# Reading a greasy, arginine-lined helix: a minibinder against a carrier domain

The target is a phosphopantetheine-binding protein from Streptomycetaceae, a family whose members typically carry their cofactor on a conserved serine. Everything here about structure and binding is computed; nothing has been measured in an assay.

Target sequence: MDATPSSTPDPTAPGADGGPAGSREETLCALFAEVLGVPHVGPHDDFFALGGHSLSAIRLLVRIRGVLGAEPPIKDVFEHPTPAALARRLGAEAGEGDRRAALTPMARPERPCGM

The site poses a mixed chemical problem. Along one target helix, L55, I58 and V62 offer a greasy strip that wants to be buried, while R59, R63 and R65 bring positive charge. A good binder has to cover the first and answer the second. The starting point is a 65-residue helical minibinder.

Starting design: GKSLEEMVDEAAERLAKAPDGERRKVFEEIKEAFEEAIRNEPNESEKKLYREVLELFEEIVKEKS

This is the structural model for those sequences.
Amino acid sequence: MDATPSSTPDPTAPGADGGPAGSREETLCALFAEVLGVPHVGPHDDFFALGGHSLSAIRLLVRIRGVLGAEPPIKDVFEHPTPAALARRLGAEAGEGDRRAALTPMARPERPCGM
Amino acid sequence: GKSLEEMVDEAAERLAKAPDGERRKVFEEIKEAFEEAIRNEPNESEKKLYREVLELFEEIVKEKS
Repeated sequence: MDATPSSTPDPTAPGADGGPAGSREETLCALFAEVLGVPHVGPHDDFFALGGHSLSAIRLLVRIRGVLGAEPPIKDVFEHPTPAALARRLGAEAGEGDRRAALTPMARPERPCGM
Repeated sequence: GKSLEEMVDEAAERLAKAPDGERRKVFEEIKEAFEEAIRNEPNESEKKLYREVLELFEEIVKEKS
């Protein structure tokens, strides 16, 4: 075993780190799977690579609010579309000043529809 | 009736399937359903959630219109 065993998600890893970020990460994986209609989502799976799109992201946000009580902006889903990244942002937003709130428009609007 | 999650799921599916020329019309139907739910909802927090969701849908439709 290595000296720092964490992260690598073998199936059924009974990790000993029950920290808040880990719990949120597990919750987000479940929400991703539910919204996408797939049986399992890993912590580094991209929401959009698994078939998500802007409208599905709204479904995800609604569930995040209901389950975790957090209100991430929709752009966080576009910029950090994995359960691990979102869990980190939710855990790090204990305060406010979450950055300079500079509006960056979404990526180029050209794909008429993912599916 | 229908829960917010069911309304959101249905709205997202209809908008995703809508042809380019009909996305606005589909959104208008979704908006009408949400507004009716808001009118019948006595809880202020739920009304706020319904409104925020509707605004997100509108932003997506408007951005690509």

In its predicted complex, helices 1 and 3 do the work. From helix 1, L4, V8, A12 and L15 lie along the greasy strip, while E5 and D9 form salt bridges with the target's arginines. From helix 3, L56, F57 and I60 cover L55 and I58, and L49 and E52 meet R65.

## L4G and D9M

This variant makes two replacements on helix 1: L to G at position 4 and D to M at position 9. The binder bearing them is predicted to underperform the working design, which stays as it was. Before the change, L4 rests on the target's V62, and D9 forms salt bridges with R59 and R63. The prediction gives neither new residue a dependable position. The likely reason is that glycine has no side chain to cover V62 and methionine no charge to offer two arginines, though the pair can't be separated.

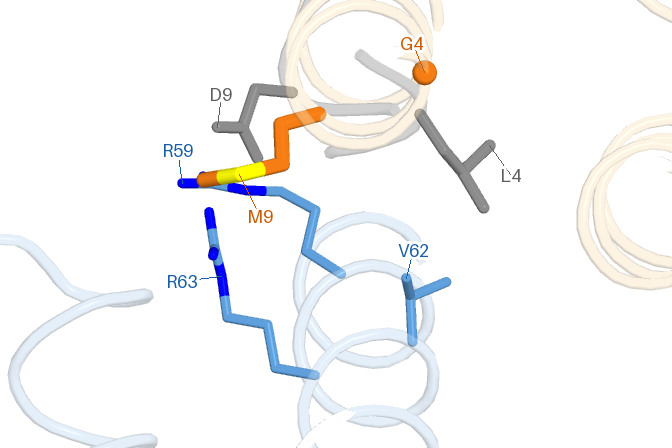
The L4G and D9M variant laid onto the earlier design's pose, with the old side chains in gray, the new ones in orange, and target residues R59, V62 and R63 in blue. Throughout, dashed lines are the polar contacts of just the one model drawn; a bond that most other predictions lack is treated as absent in the text.

## F57N and E63Q

Both replacements sit on helix 3: F to N at position 57 and E to Q at position 63. Of the two binders, the working design is the better by prediction, and it is kept. F57 lies against the target's L55 and I58, whereas E63 has no steady contact with the target. The variant's pose is too uncertain to show what replaces them. A plausible reading is that asparagine, small and polar, is a poor substitute for an aromatic ring on a greasy patch.

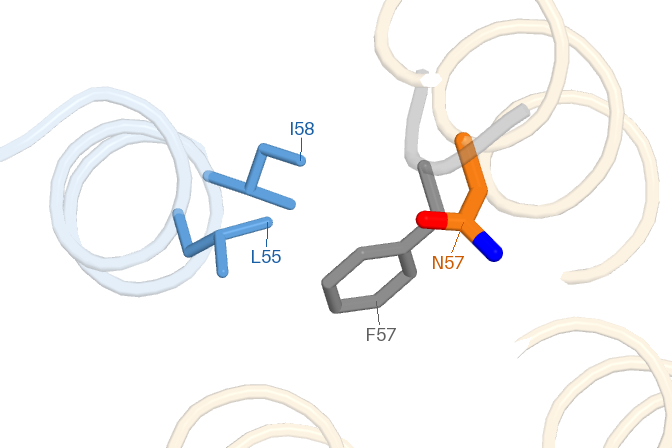
F57N laid onto the earlier design's pose, near target residues L55 and I58.

## L49Y and K64N

Here L becomes Y at position 49 and K becomes N at position 64, both on helix 3. Assessed together, they give a binder predicted to outperform the working design by a large margin, and both are carried forward. L49 touches only the target's R65; Y49 reaches both R65 and E71. Nearby, the binder's E46 gains a salt bridge with R65 as E52 loses its own. Tyrosine, aromatic but with a polar hydroxyl, probably suits this charged surroundings better than leucine. Position 64 has no steady target contact before or after, so its share of the gain is unknown.

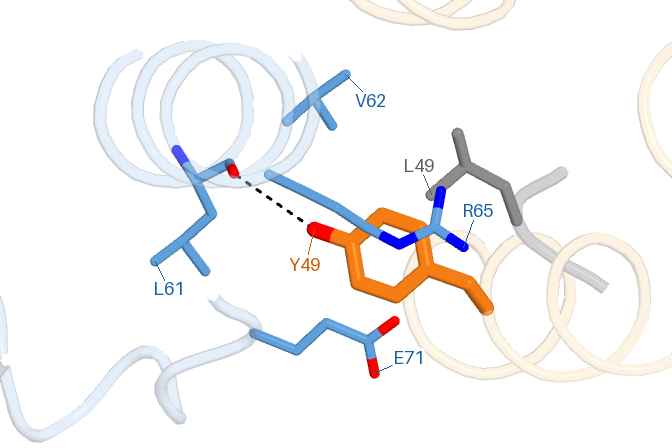
L49Y beside target residues L61, V62, R65 and E71.

## L4M and V53N

This variant replaces L with M at position 4 on helix 1 and V with N at position 53 on helix 3. The binder bearing both is predicted to fall far short of the working design, which remains in place. L4 covers V62, and V53 sits at the edge of the interface, making only slight contact with I58 and V62. Neither new side chain is placed with confidence. Asparagine puts a polar group beside greasy neighbors, which may hurt, but the result doesn't show how much of the loss belongs to either change.

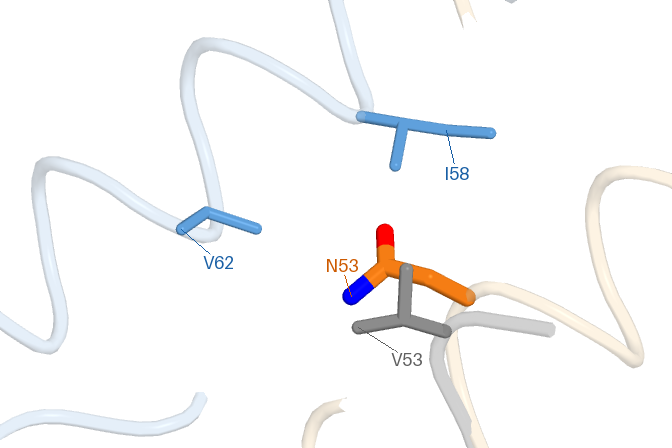
V53N laid onto the earlier design's pose, near target residues I58 and V62.

## Y49W

A single replacement, Y to W at position 49, tests another aromatic residue on helix 3. Of the two, the better predicted binder is the working design, so Y49 stays. Tyrosine touches R65 and E71; tryptophan still meets R65 but trades E71 for V62. Tryptophan is bulkier and greasier, and the added contact with V62 does not appear to make up for losing the one with E71.

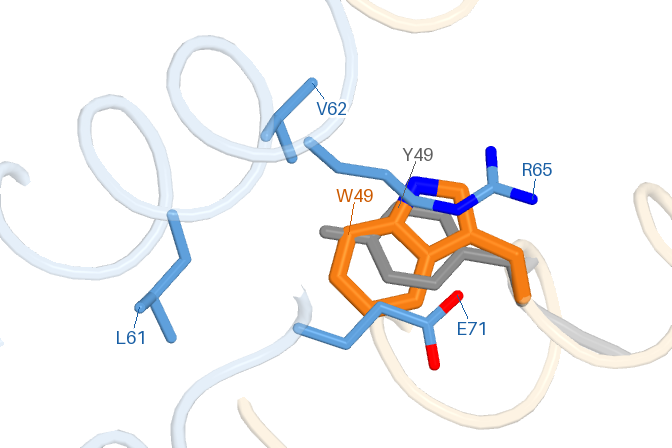
Y49W with the old binder laid onto the new pose, near target residues L61, V62, R65 and E71.

## Y49F

The same position now takes F in place of Y, a change that removes only the hydroxyl group. Assessed on its own, it is predicted to underperform the working design, and Y49 stays. Phenylalanine shows the same shift as tryptophan: it keeps R65, gains V62 and loses E71. Since the ring is retained, the missing hydroxyl is the natural suspect. An aromatic ring alone seems not to be enough here.

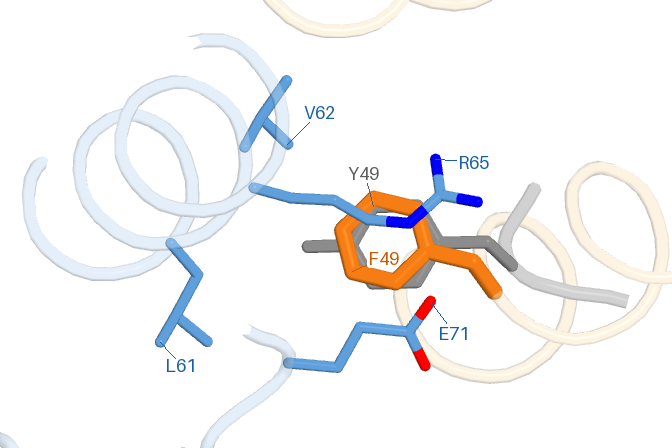
Y49F beside target residues L61, V62, R65 and E71.

## E5V and V8I

Two neighbors on helix 1 change: E to V at position 5 and V to I at position 8. The binder bearing both is predicted to be far worse than the working design, which is kept. In the working design E5 lies against V62, and V8 nestles among I58, R59 and V62. Neither replacement is given a reliable position. Isoleucine is as greasy as valine but larger, so crowding at position 8 is possible; this variant alone can't say which change matters.

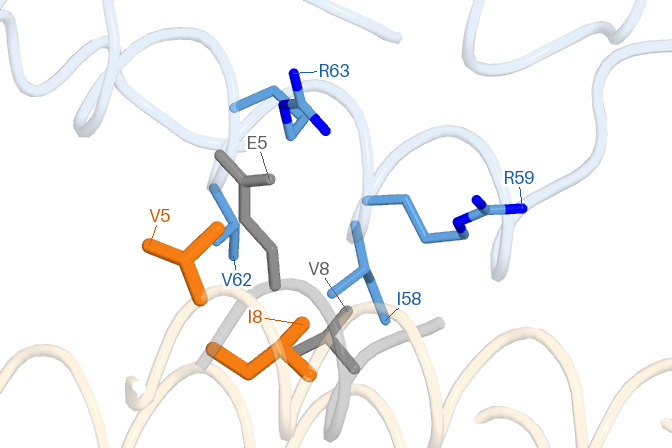
E5V and V8I near target residues I58, R59, V62 and R63.

## E5L and L15Y

Helix 1 changes again, with E to L at position 5 and L to Y at position 15. Of the two binders, the working design is predicted to be better by a wide margin, and it stands. E5 lies against V62, and L15 covers L55. The contacts made by the new residues can't be read with confidence. Tyrosine is larger than leucine and carries a polar group, which may sit poorly against L55, but the blame remains shared.

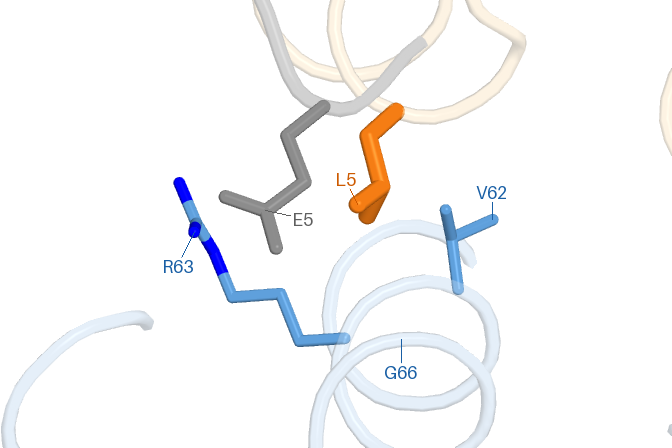
E5L near target residues V62, R63 and G66.

## V8M and E52L

This variant replaces V with M at position 8 on helix 1 and E with L at position 52 on helix 3. Assessed together, they are predicted to do far worse than the working design, which is unchanged. M8 keeps R59 and V62 but loses I58. L52 removes a negative charge that sits close to the target's own negative E71. Several contacts shift elsewhere: the binder's E5 gains a salt bridge with R63, and Y50 and V53 move onto V62, while L4 leaves V62 and L56 leaves I74. Longer, more flexible methionine may fit the valine's place badly.

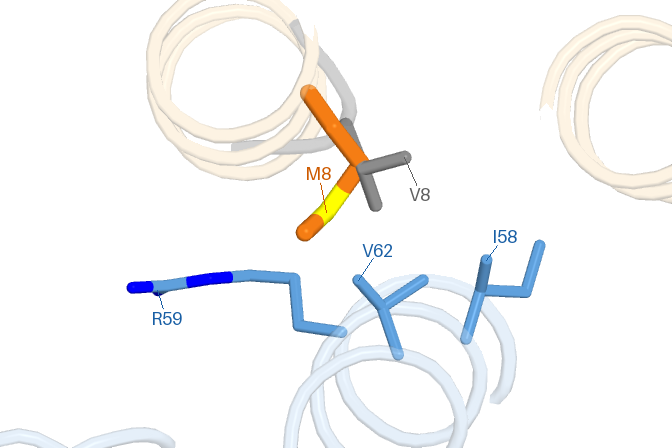
V8M beside target residues I58, R59 and V62.

## E52L

Now E to L at position 52 stands alone. The binder bearing it is predicted to perform about like the working design, so E52 is retained. The replacement removes the like-charge pairing with E71, yet leucine finds no steady target contact of its own. Relief from repulsion without a new contact may simply amount to little. The result also suggests that V8M, or its combination with E52L, lies behind the previous variant's large loss.

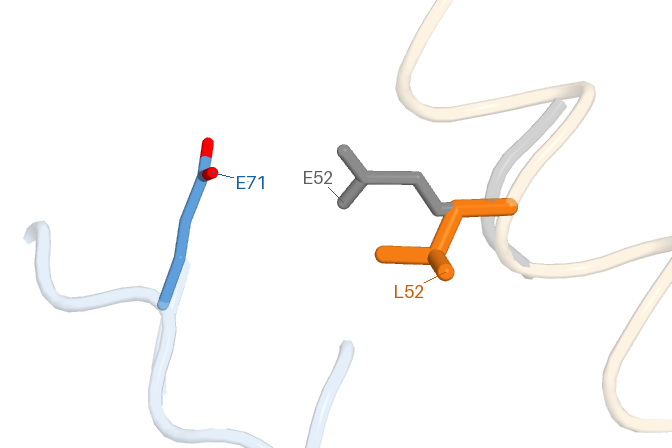
E52L near target residue E71.

## D9N and E46T

Two acidic residues become neutral: D to N at position 9 on helix 1 and E to T at position 46 on helix 3. Of the two binders, the working design is predicted to be far better, and it is kept. D9 holds salt bridges with R59 and R63; N9 manages only a hydrogen bond to R59. E46's salt bridge with R65 gives way to a hydrogen bond and close contact from T46. L4 also loses V62. Giving up negative charge opposite arginines is the likely cost, though the variant doesn't divide it between the two positions.

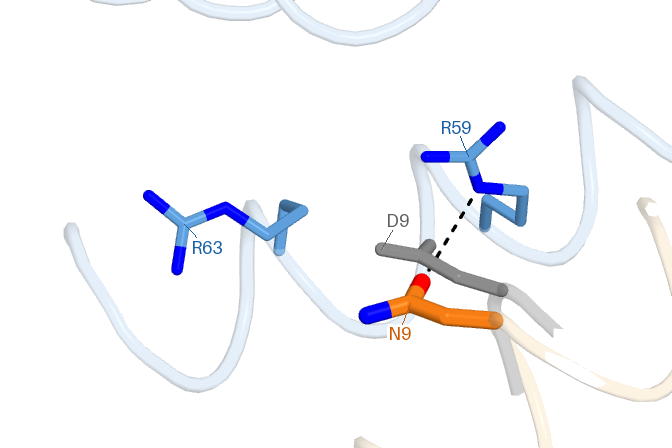
D9N beside target residues R59 and R63.

## A16Y and E46N

This variant pairs A to Y at position 16 on helix 1 with E to N at position 46 on helix 3. Assessed together, they are predicted to perform about like the working design, and neither is carried forward. A16 makes only a faint contact with L55, while Y16 reaches H53 and L55. Meanwhile, N46 swaps a salt bridge with R65 for a hydrogen bond. A gain at one position may offset a loss at the other, but the contacts can't prove it.

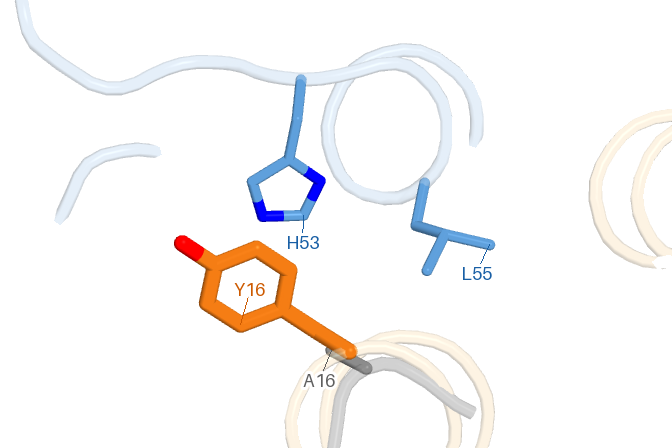
A16Y beside target residues H53 and L55.

## A12M and S45N

Here A becomes M at position 12 on helix 1, and S becomes N at position 45 on helix 3. The binder bearing both is predicted to be far worse than the working design, which stays. A12 fits against L55 and R59; S45 only grazes R65. Neither new residue settles into a trustworthy position. Methionine is much larger than alanine, so a lack of room at position 12 is a reasonable guess, with S45N's part unresolved.

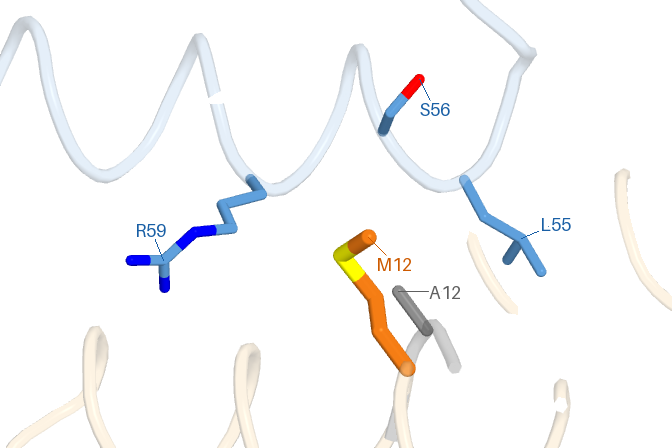
A12M near target residues L55, S56 and R59.

## L56M

One greasy residue replaces another on helix 3: L to M at position 56. Of the two, neither is predicted to be clearly the better binder, and L56 is retained. Leucine touches I58 and I74; methionine keeps I58 and exchanges I74 for L61. Both side chains are nonpolar and so are all three target residues, which fits the near-even result.

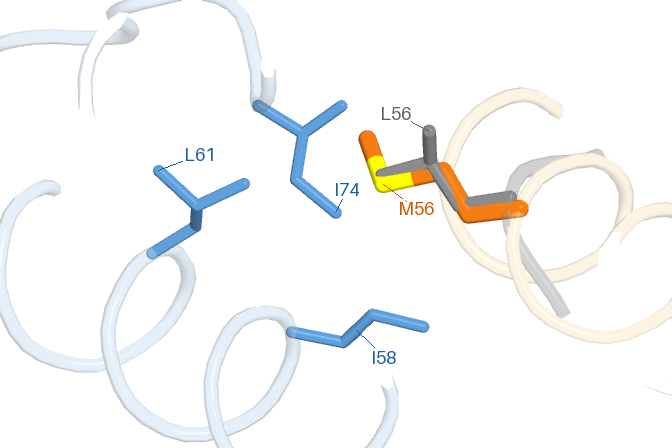
L56M beside target residues I58, L61 and I74.

## E5V and A16H

Both replacements are on helix 1: E to V at position 5 and A to H at position 16. Assessed together, they are predicted to outperform the working design, and both are carried forward. V5 stays against V62, as E5 did, and a greasy side chain is a natural partner there. H16 exchanges the faint contact with L55 for a firmer one with H53. The credit is shared. E5V also appeared alongside V8I in a far weaker variant, so its value may depend on what accompanies it.

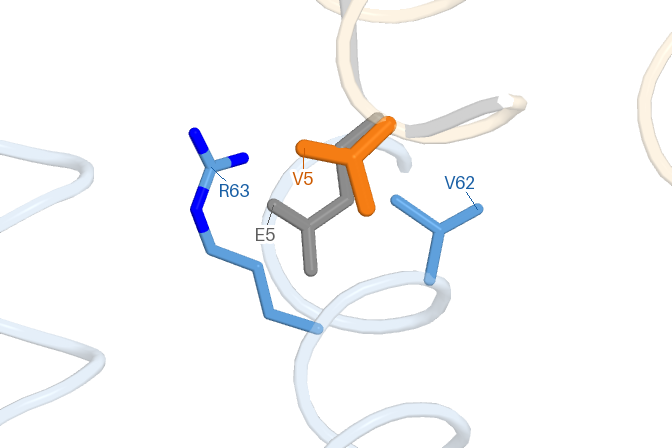
E5V beside target residues V62 and R63.

## R23M

On helix 2, R gives way to M at position 23. The binder bearing this replacement is predicted to outperform the working design, and M23 is carried forward. Neither residue has a steady contact with the target, so the interface offers no explanation. An effect on the binder's own fold is possible, but nothing here shows it.

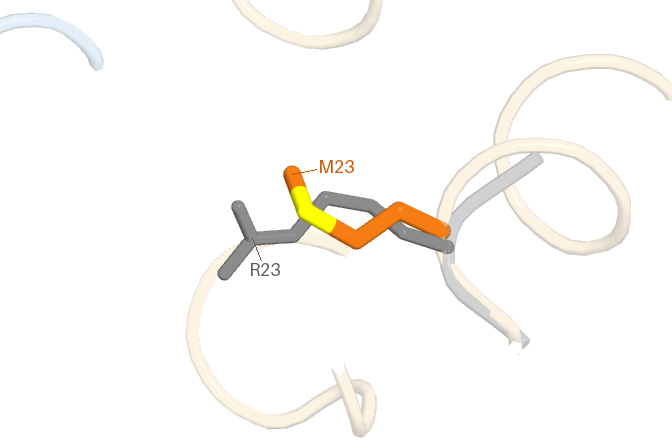
R23M on helix 2, with no target residue close enough to be drawn.

## The design that comes out ahead

The best predicted binder is the working design after R23M. It carries L49Y, K64N, E5V, A16H and R23M, and is predicted to be far better than the start, with a confident interface.

Final design: GKSLVEMVDEAAERLHKAPDGEMRKVFEEIKEAFEEAIRNEPNESEKKYYREVLELFEEIVKENS

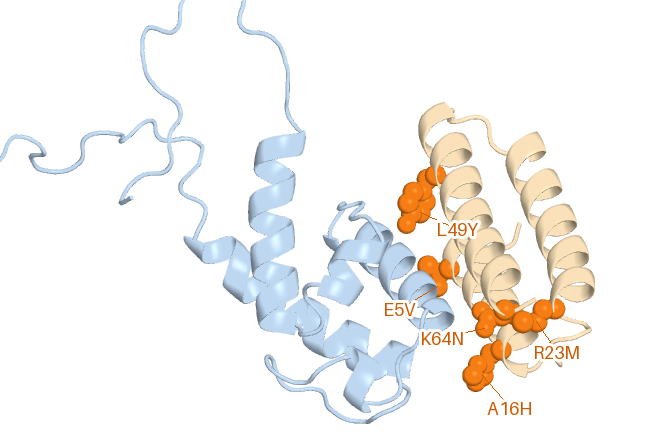
The whole final complex, with the target in pale blue, the binder in pale orange, and the side chains that differ from the start as orange spheres.

## What this target wants from a binder

The predictions favor a greasy core flanked by negative charge. On helix 1, L4, V8, A12 and L15 cover L55, I58 and V62. Keeping V8 has the best support: V8M came with a large loss, while its partner E52L was nearly neutral alone. Small A12 and greasy L4 and L15 also look worth keeping, though their replacements were tried only in pairs. On helix 3, L56, F57 and I60 cover L55 and I58. Position 56 accepts leucine or methionine, a polar residue at 57 looks risky, and I60 was never varied.

For the arginines, D9 is the acid to protect, since both variants that neutralized it did worse, each with a second change. E46 pairs with R65 but seems more negotiable, as asparagine was tolerated alongside A16Y.

Position 49 gives the clearest lesson: tyrosine is favored over tryptophan and phenylalanine, each tested alone, and only tyrosine kept its contact with E71. Position 16 has room for a larger aromatic side chain that reaches H53, and valine can serve at position 5, although the gain there came from the two together. Finally, R23M is a reminder that a predicted improvement can come from outside the interface, without the contacts saying why.